# Mutation series in a nanobody designed against a DUF559 domain-containing protein

The target was a DUF559 domain-containing protein from Pseudomonadota.

Target sequence: MPTWNPRNTKRARKLRNTATPAEQRLWQHLSRSQPGAKFSRQMPVGPWYADFLCRELKLVIELDGFSHDVQPDRDERRDADLRELGYHVLHFTNADVMNNTEGVVIAIQRKIADLRGLK

Starting nanobody, numbered sequentially along the chain: QVQLVETGGGLVQPGGSLRLSCTASGFTFSSYSMNWVRQAPGKGLEWLSGIHGYGAITKYVDSVKGRFTISRDNAKNTLYLQMNSLQPDDTAVYFCARPHNFSIGSIDGMGYWGQGTQVTVSS

A model of the two together, with the target as the first chain:
Amino acid sequence: MPTWNPRNTKRARKLRNTATPAEQRLWQHLSRSQPGAKFSRQMPVGPWYADFLCRELKLVIELDGFSHDVQPDRDERRDADLRELGYHVLHFTNADVMNNTEGVVIAIQRKIADLRGLK
Amino acid sequence: QVQLVETGGGLVQPGGSLRLSCTASGFTFSSYSMNWVRQAPGKGLEWLSGIHGYGAITKYVDSVKGRFTISRDNAKNTLYLQMNSLQPDDTAVYFCARPHNFSIGSIDGMGYWGQGTQVTVSS
């Protein structure tokens, strides 16, 4: 295996509560209720921390690293736990945020509208 | 139970078009990225295209860019692949796949698969 896994790095940073470049980029667009809902960063939800959380809508935004296979069972358990607590989860890669910020923001806005029953 | 059912395959002449559909059930369709993957005769699986749950982010393997278009209709729980300018090398079984997690572009990350639909491009 290569020496470094972006997903593990992101998790380590979350445990230390340090923002990644992708988290900083997306926050520039989520802060101050810009997408039409209030988000908070690095929020606890059950035994997990959410990268971004809208409490009103129970919407969690997660930024995932490059590799999808490092801990697939843990990722599935995390999502199942969040869903059992009634949360909706959107995932984006760090590359999506950095290379297609506009698309990420549009997807979030569409999810917000869907959760509110808007057309 | 997660179910994915592909339709729309068939026999088409080179240069022709087909639209594949994948109807999903047993999960919240809009919460998941969806992918198309194909397997040509005697070959391994090839990821073709993926789309985020709300449709704003799409990705394609280079060989199909400009010819294939992925889309989804979350109200109908249906994923689509519009395939234009088909060539004999596009002959394969085409699968709809949902990741375990949230992958676009990774075969190893696909947790649920449809039965596949055969596309044959031949004169």
């Amino acid at each position: 295996m290569p020496t470094w896994n972006p997903r593990n790095t992101k998790r380590a940073r979350k445990l230390r509560n340090t923002a990644t470049p992708a988290e900083q980029r997306l926050w520039q667009h989520l802060s101050r209720s810009q997408p039409g809902a209030k988000f908070s960063r690095q929020m606890p939800v059950g035994p997990w921390y959410a990268d971004f959380l809208c409490r009103e809508l129970k919407l969690v935004i997660e930024l995932d690293g490059f590799s999808h296979d490092v801990q697939p069972d843990r990722d599935e358990r995390r999502d199942a736990d969040l869903r059992e607590l009634g949360y909706h989860v959107l995932h984006f890669t760090n590359a999506d945020v950095m290379n297609n910020t506009e698309g990420v923001v549009i997807a979030i806005q569409r999810k917000i509208a869907d959760l509110r029953g808007l057309k | 139970q997660v179910q994915l059912v592909e339709t729309g395959g068939g026999l088409v002449q080179p240069g022709g078009s087909l639209r594949l559909s994948c109807t999903a059930s047993g999960f919240t369709f809009s919460s998941y990225s969806m992918n198309w993957v194909r397997q040509a005769p005697g070959k391994g699986l090839e990821w073709l295209s993926g789309i985020h749950g709300y449709g704003a982010i799409t990705k394609y393997v280079d060989s199909v860019k400009g010819r294939f278009t992925i889309s989804r209709d979350n109200a109908k729980n249906t994923l689509y692949l519009q395939m234009n300018s088909l060539q004999p090398d596009d002959t394969a079984v085409y699968f709809c796949a949902r990741p375990h997690n949230f992958s676009i572009g990774s075969i190893d990350g696909m947790g649920y698969w449809g039965q596949g639909t055969q596309v044959t491009v031949s004169s």

All structures and outcomes below were predicted computationally, and none was tested by experiment.

## Step 1: Ser31Asp

Ser31Asp, in CDR1, pushed predicted binding above that of the starting design. The serine had only grazed target Val89 and Lys111, whereas the aspartate formed salt bridges with target Arg83 and Lys111. Binder His100 also gained packing against target Pro72. The improvement probably came from placing a negative charge within reach of positively charged side chains. This variant became the baseline, the design on which further mutations were made.

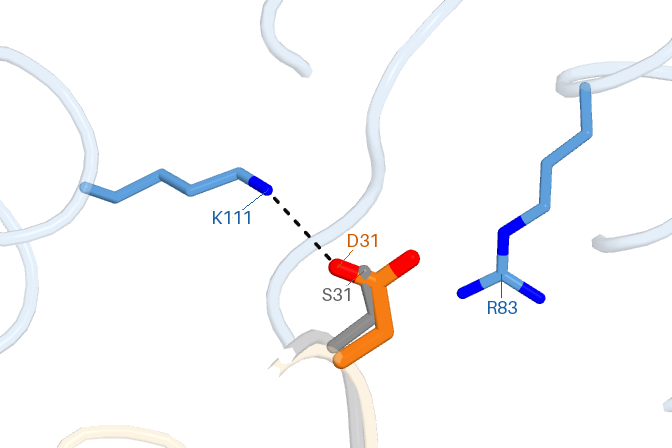
Ser31Asp is shown with the old side chain in gray, the new one in orange, and target Arg83 and Lys111 in blue. Throughout, dashed lines are the polar contacts of just the one model drawn; the text goes by what most predictions agree on, which may be fewer bonds.

## Step 2: Asn101Gly+Phe102His

Carrying Asn101Gly+Phe102His in CDR3, the binder was predicted to bind better than the baseline. Asn101 had rested against target Asp75, while the glycine made no lasting contact, and binder His100 lost its packing against target Pro72. His102 kept the phenylalanine's packing against target His91 and added hydrogen bonds to that residue and to target Asp79. A ring that can both pack and hydrogen-bond may suit this polar patch, although the effects of the two mutations could not be separated. Both were carried forward.

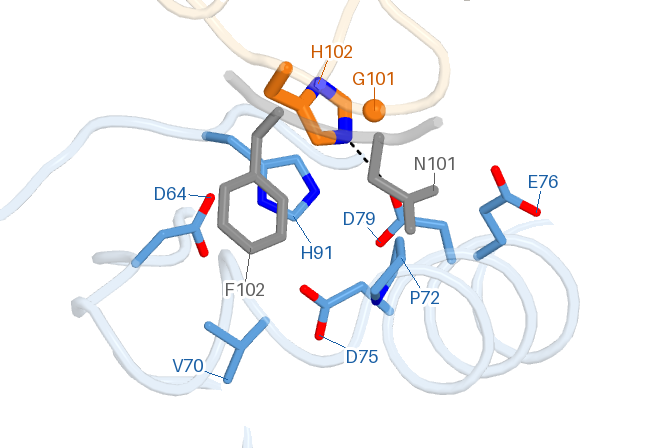
Asn101Gly+Phe102His is shown with target residues including Pro72, Asp75, Asp79 and His91.

## Step 3: Gly53Asp

For Gly53Asp, in CDR2, the computed binding outlook was positive relative to the baseline. The glycine had made no persistent contact, and the aspartate packed against target Leu90. No salt bridge appeared, so the benefit may have come from added contact surface more than from charge pairing. The mutation joined the baseline.

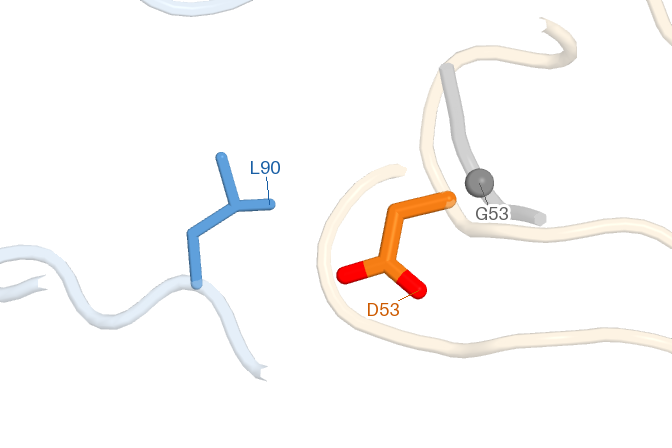
Gly53Asp is shown with target Leu90.

## Step 4: Tyr54Arg

Tyr54Arg, in CDR2, drove predicted binding far below the baseline. The tyrosine had packed against target Leu90, Arg110, Lys111 and Asp114. It had also hydrogen-bonded to Lys111 and Asp114 and, through the backbone, to Arg110. The variant could not be placed reliably on the target, leaving its contacts unknown. Losing the phenolic side chain was a plausible cause, perhaps compounded by a positive charge beside target Arg110 and Lys111. Tyr54 was retained.

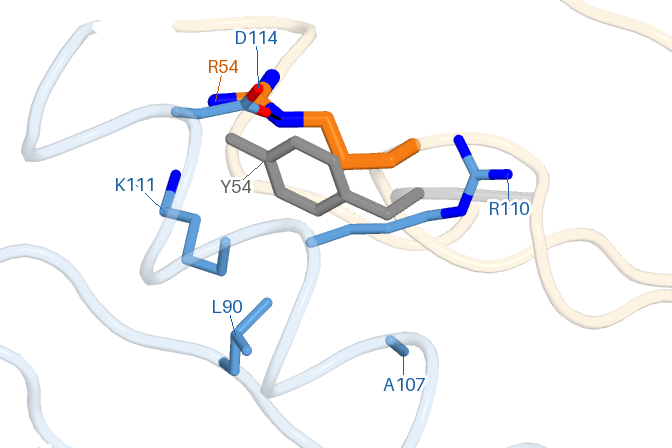
Tyr54Arg is shown with target Leu90, Ala107, Arg110, Lys111 and Asp114.

## Step 5: Ile57Tyr

With Ile57Tyr in CDR2, the binder was severely impaired in modelled binding relative to the baseline. The isoleucine had sat against a largely nonpolar patch formed by target Phe92, Gly103 and Val104, together with Asp96. No dependable bound arrangement emerged for the variant. A long, rigid aromatic side chain may have been a poor match for the space that isoleucine filled. The baseline was unchanged.

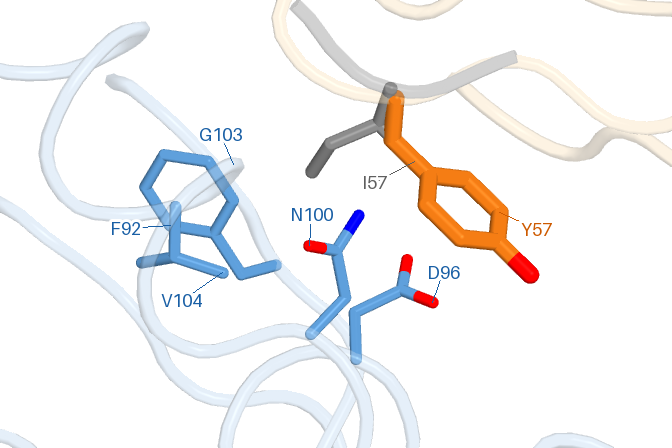
Ile57Tyr is overlaid on the baseline pose, with target Phe92, Asp96, Asn100, Gly103 and Val104.

## Step 6: Ile57Thr

The predicted binding outlook for Ile57Thr was strongly negative against the baseline. Threonine branches at the same carbon as isoleucine but is shorter and carries a hydroxyl, so it would offer less nonpolar surface to target Phe92 and Val104. This explanation remained an inference because the variant's position on the target was uncertain. The mutation was not kept.

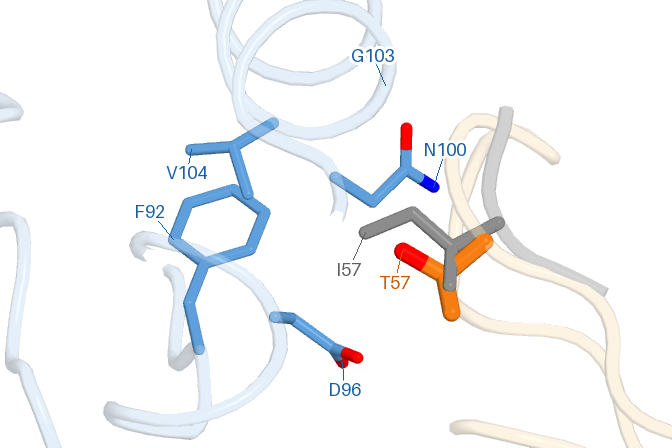
Ile57Thr is overlaid on the baseline pose, with target Phe92, Asp96, Asn100, Gly103 and Val104.

## Step 7: Ile57Val

Ile57Val sent computed binding sharply downward from the baseline, and the variant yielded no trustworthy complex. Valine preserves the branching and hydrophobic character of isoleucine and is only one carbon smaller. Taken with the tyrosine and threonine results, this suggested that the patch around target Phe92 and Val104 required a close match in shape as well as a nonpolar partner. Ile57 stayed in the baseline.

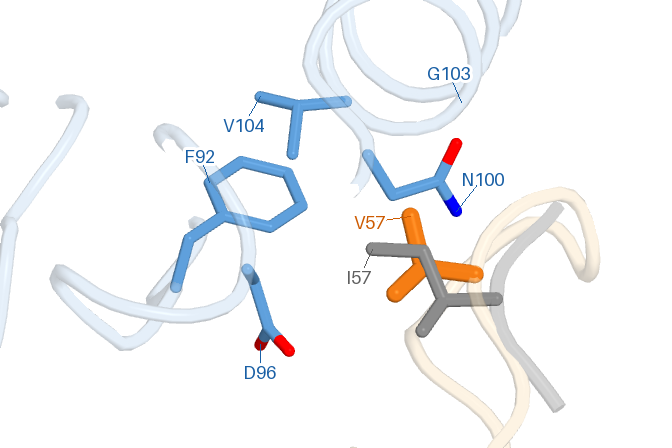
Ile57Val is shown with target Phe92, Asp96, Asn100, Gly103 and Val104.

## Step 8: His52Leu

Carrying His52Leu in CDR2, the binder was expected to bind far less well than the baseline. The histidine had hydrogen-bonded to the backbone of target His91 and packed against target Phe92. The variant had no well-defined binding position. Leucine can supply nonpolar contact, but its side chain cannot hydrogen-bond and might have left a target backbone group covered without a partner. His52 was retained.

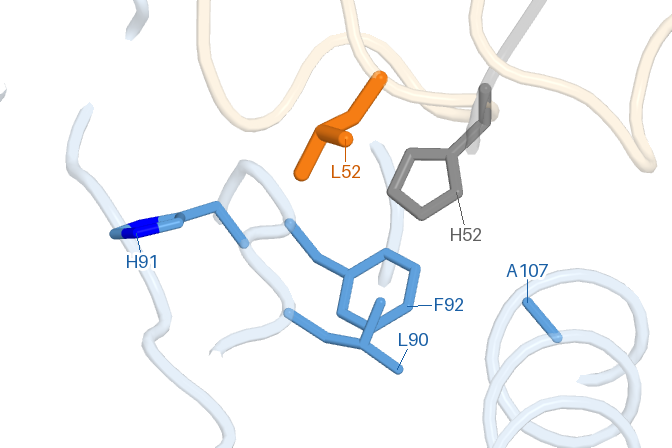
His52Leu is shown with target Leu90, His91, Phe92 and Ala107.

## Step 9: Ser30His+Asp31Ala

For Ser30His+Asp31Ala, in CDR1, the modelled binding outlook was much poorer than for the baseline. Ser30 had only brushed target Asp114, while Asp31 had packed against target Arg83 and formed salt bridges with it and with target Lys111. The new complex was too uncertain for contacts to be assigned. Alanine cannot form those salt bridges, but the bulkier residue at position 30 could also have contributed. Neither mutation was carried forward.

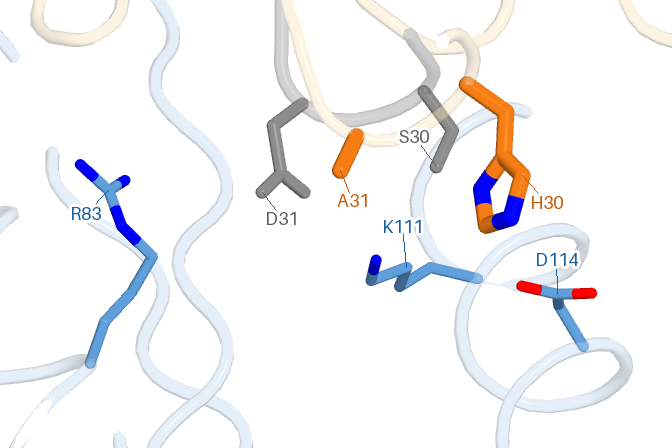
Ser30His+Asp31Ala is shown with target Arg83, Lys111 and Asp114.

## Step 10: Ala56Met

Ala56Met, in CDR2, moved predicted binding below the baseline. The alanine had lain against Gly103, Ile106 and Ala107 on a target helix. Methionine kept the Gly103 and Ile106 contacts, exchanged Ala107 for target Arg110, and added a backbone hydrogen bond to target Asn100.

Elsewhere, binder Tyr54 lost its hydrogen bond to target Lys111, and binder His102 switched a hydrogen bond from target Asp79 to Asp64. The longer side chain may have shifted the binder's seating on the helix, at a cost that outweighed the new contacts. Ala56 was kept.

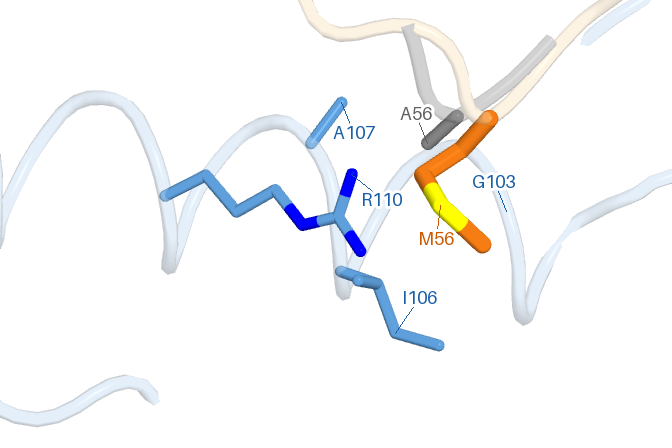
Ala56Met is shown with target Gly103, Ile106, Ala107 and Arg110.

## Step 11: Tyr54Trp

With Tyr54Trp, the binder fell far short of the baseline in computed binding. Tryptophan preserved the backbone hydrogen bond to target Arg110 and the packing against Arg110, Lys111 and Asp114. However, the hydrogen bonds to target Lys111 and Asp114 disappeared, and neither Trp54 nor binder Asp53 packed against target Leu90. A larger aromatic ring apparently could not replace the shape and terminal hydroxyl of tyrosine. The baseline stood.

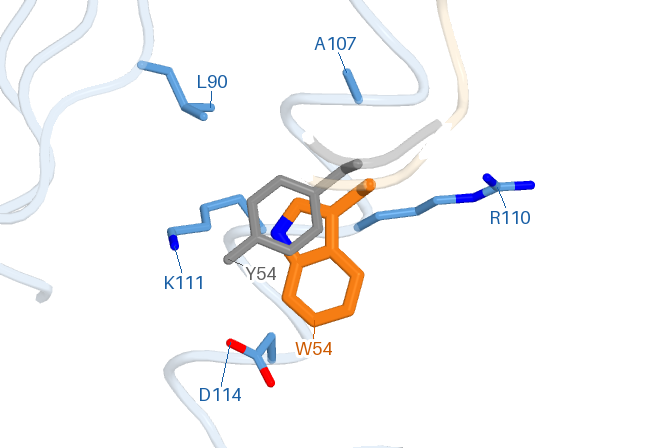
Tyr54Trp is shown with target Leu90, Ala107, Arg110, Lys111 and Asp114.

## Step 12: Gly55Met+Ile57Met

The expected binding outlook for Gly55Met+Ile57Met, in CDR2, was far worse than for the baseline. Gly55 had made only marginal contact with target Arg110, and Ile57 had occupied the patch around target Phe92 and Val104. No reliable placement was obtained for the variant. The result agreed with the earlier sensitivity of position 57, but replacing glycine could also have distorted the loop, so neither mutation alone could be blamed. Both were set aside.

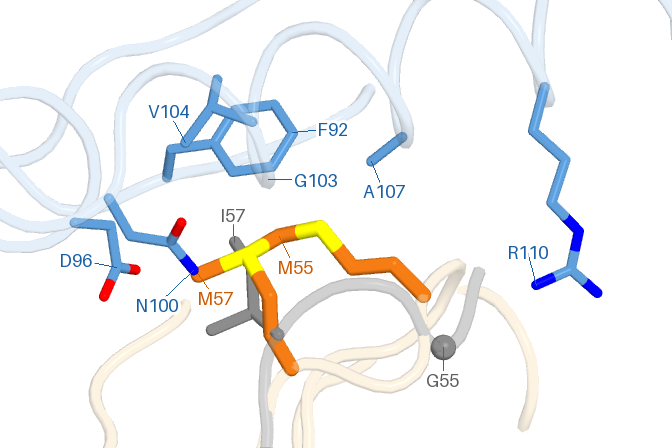
Gly55Met+Ile57Met is shown with target residues including Phe92, Asp96, Gly103, Val104 and Arg110.

## Step 13: Tyr54Val

Tyr54Val pulled modelled binding far below the baseline. Valine packed against target Ala107, Arg110 and Lys111 and kept the backbone hydrogen bond to Arg110. It lost the packing against target Leu90 and Asp114 and the hydrogen bonds to Lys111 and Asp114. Binder Ala56 also lost contact with target Gly103.

Binder Tyr32 gained a hydrogen bond to target Arg83, and binder His100 gained packing against target Glu76. These additions seemingly did not compensate for the reach and polar tip of Tyr54, which was retained.

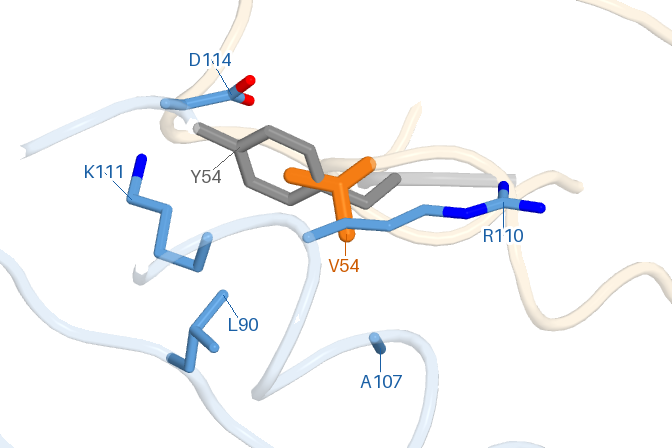
Tyr54Val is shown with target Leu90, Ala107, Arg110, Lys111 and Asp114.

## Step 14: His52Val

Carrying His52Val, the binder was greatly weakened in predicted binding relative to the baseline, and its orientation on the target was unresolved. Like leucine, valine lacks both a flat ring to lay against target Phe92 and a polar side-chain atom to pair with the backbone of target His91. The two results suggested that aliphatic bulk could not substitute for histidine here. The baseline was unchanged.

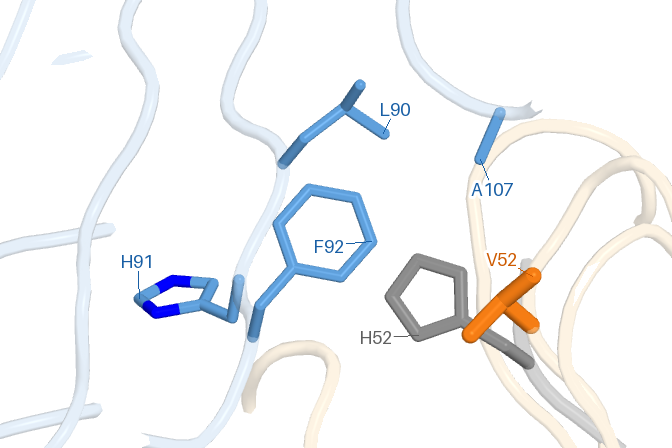
His52Val is shown with target Leu90, His91, Phe92 and Ala107.

## Step 15: Tyr54Phe+Ala56Val

For Tyr54Phe+Ala56Val, the computed binding outlook was strongly negative against the baseline. Phe54 still packed against target Arg110, Lys111 and Asp114 and kept the backbone hydrogen bond, but lost the Leu90 contact and the hydrogen bonds to Lys111 and Asp114. Val56, like the earlier methionine, traded target Ala107 for Arg110. Binder Tyr32 and His100 gained packing against target Arg83 and Glu76, respectively, and binder His102 gained a hydrogen bond to target Asp64.

The missing hydroxyl at position 54, the extra bulk at position 56, or both could have caused the decline. Neither mutation was adopted.

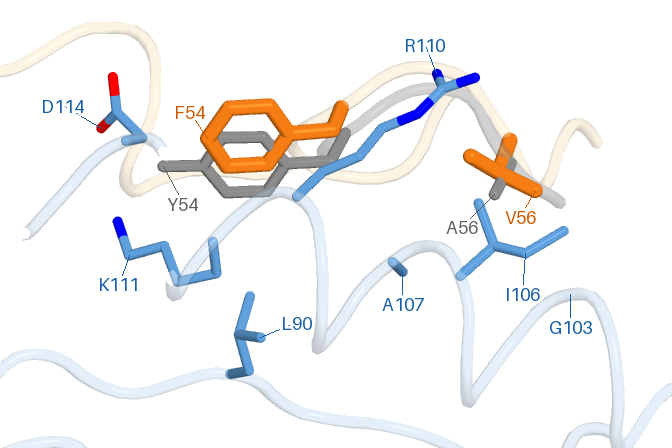
Tyr54Phe+Ala56Val is shown with target Leu90, Gly103, Ile106, Ala107, Arg110, Lys111 and Asp114.

## Step 16: Ser30Phe

Ser30Phe, in CDR1, lowered predicted binding steeply from the baseline. The serine had made only glancing contact with target Asp114, and the phenylalanine merely skimmed target Lys111 and Asp114. Binder Tyr32 gained a hydrogen bond to target Arg83. These contacts did not explain the large loss. Ser30 was retained.

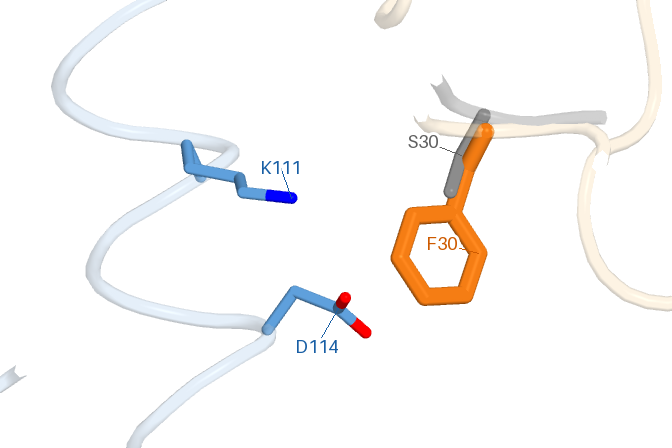
Ser30Phe is shown with target Lys111 and Asp114.

## Final design and target preferences

The best design carried Ser31Asp+Gly53Asp+Asn101Gly+Phe102His. It ranked far above the starting nanobody in predicted binding, and its interface was modelled with confidence.

Final sequence: QVQLVETGGGLVQPGGSLRLSCTASGFTFSDYSMNWVRQAPGKGLEWLSGIHDYGAITKYVDSVKGRFTISRDNAKNTLYLQMNSLQPDDTAVYFCARPHGHSIGSIDGMGYWGQGTQVTVSS

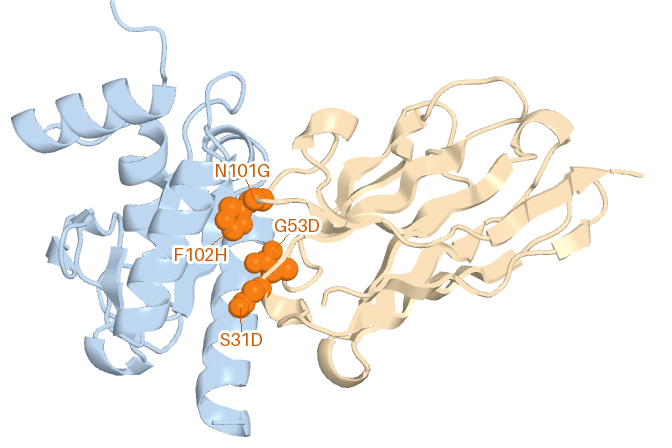
The final complex is shown with the target in pale blue, the binder in pale orange, and side chains that differ from the start as orange spheres.

The predictions favored an interface centered on the binder's CDR2. His52 supplied a polar ring for the target strand at His91 and Phe92, and Asp53 added packing against target Leu90. Tyr54 combined aromatic packing with hydrogen bonds to target Lys111 and Asp114. The small Ala56 suited the target helix at Gly103, Ile106 and Ala107, while the branched, nonpolar Ile57 suited the patch at target Phe92 and Val104. Binder Lys59 formed a salt bridge with target Asp96 but was never varied.

Around this core, the predictions favored an acidic residue at binder position 31, facing target Arg83 and Lys111. In CDR3 they favored Gly101 together with His102, which hydrogen-bonded to target Asp79 and His91.

They disfavored aliphatic residues at binder position 52, every tested replacement of Tyr54 or Ile57, and added bulk at positions 30 and 56. Even a conservative exchange could be costly in the models, and new contacts elsewhere did not make up for disturbing the CDR2 core.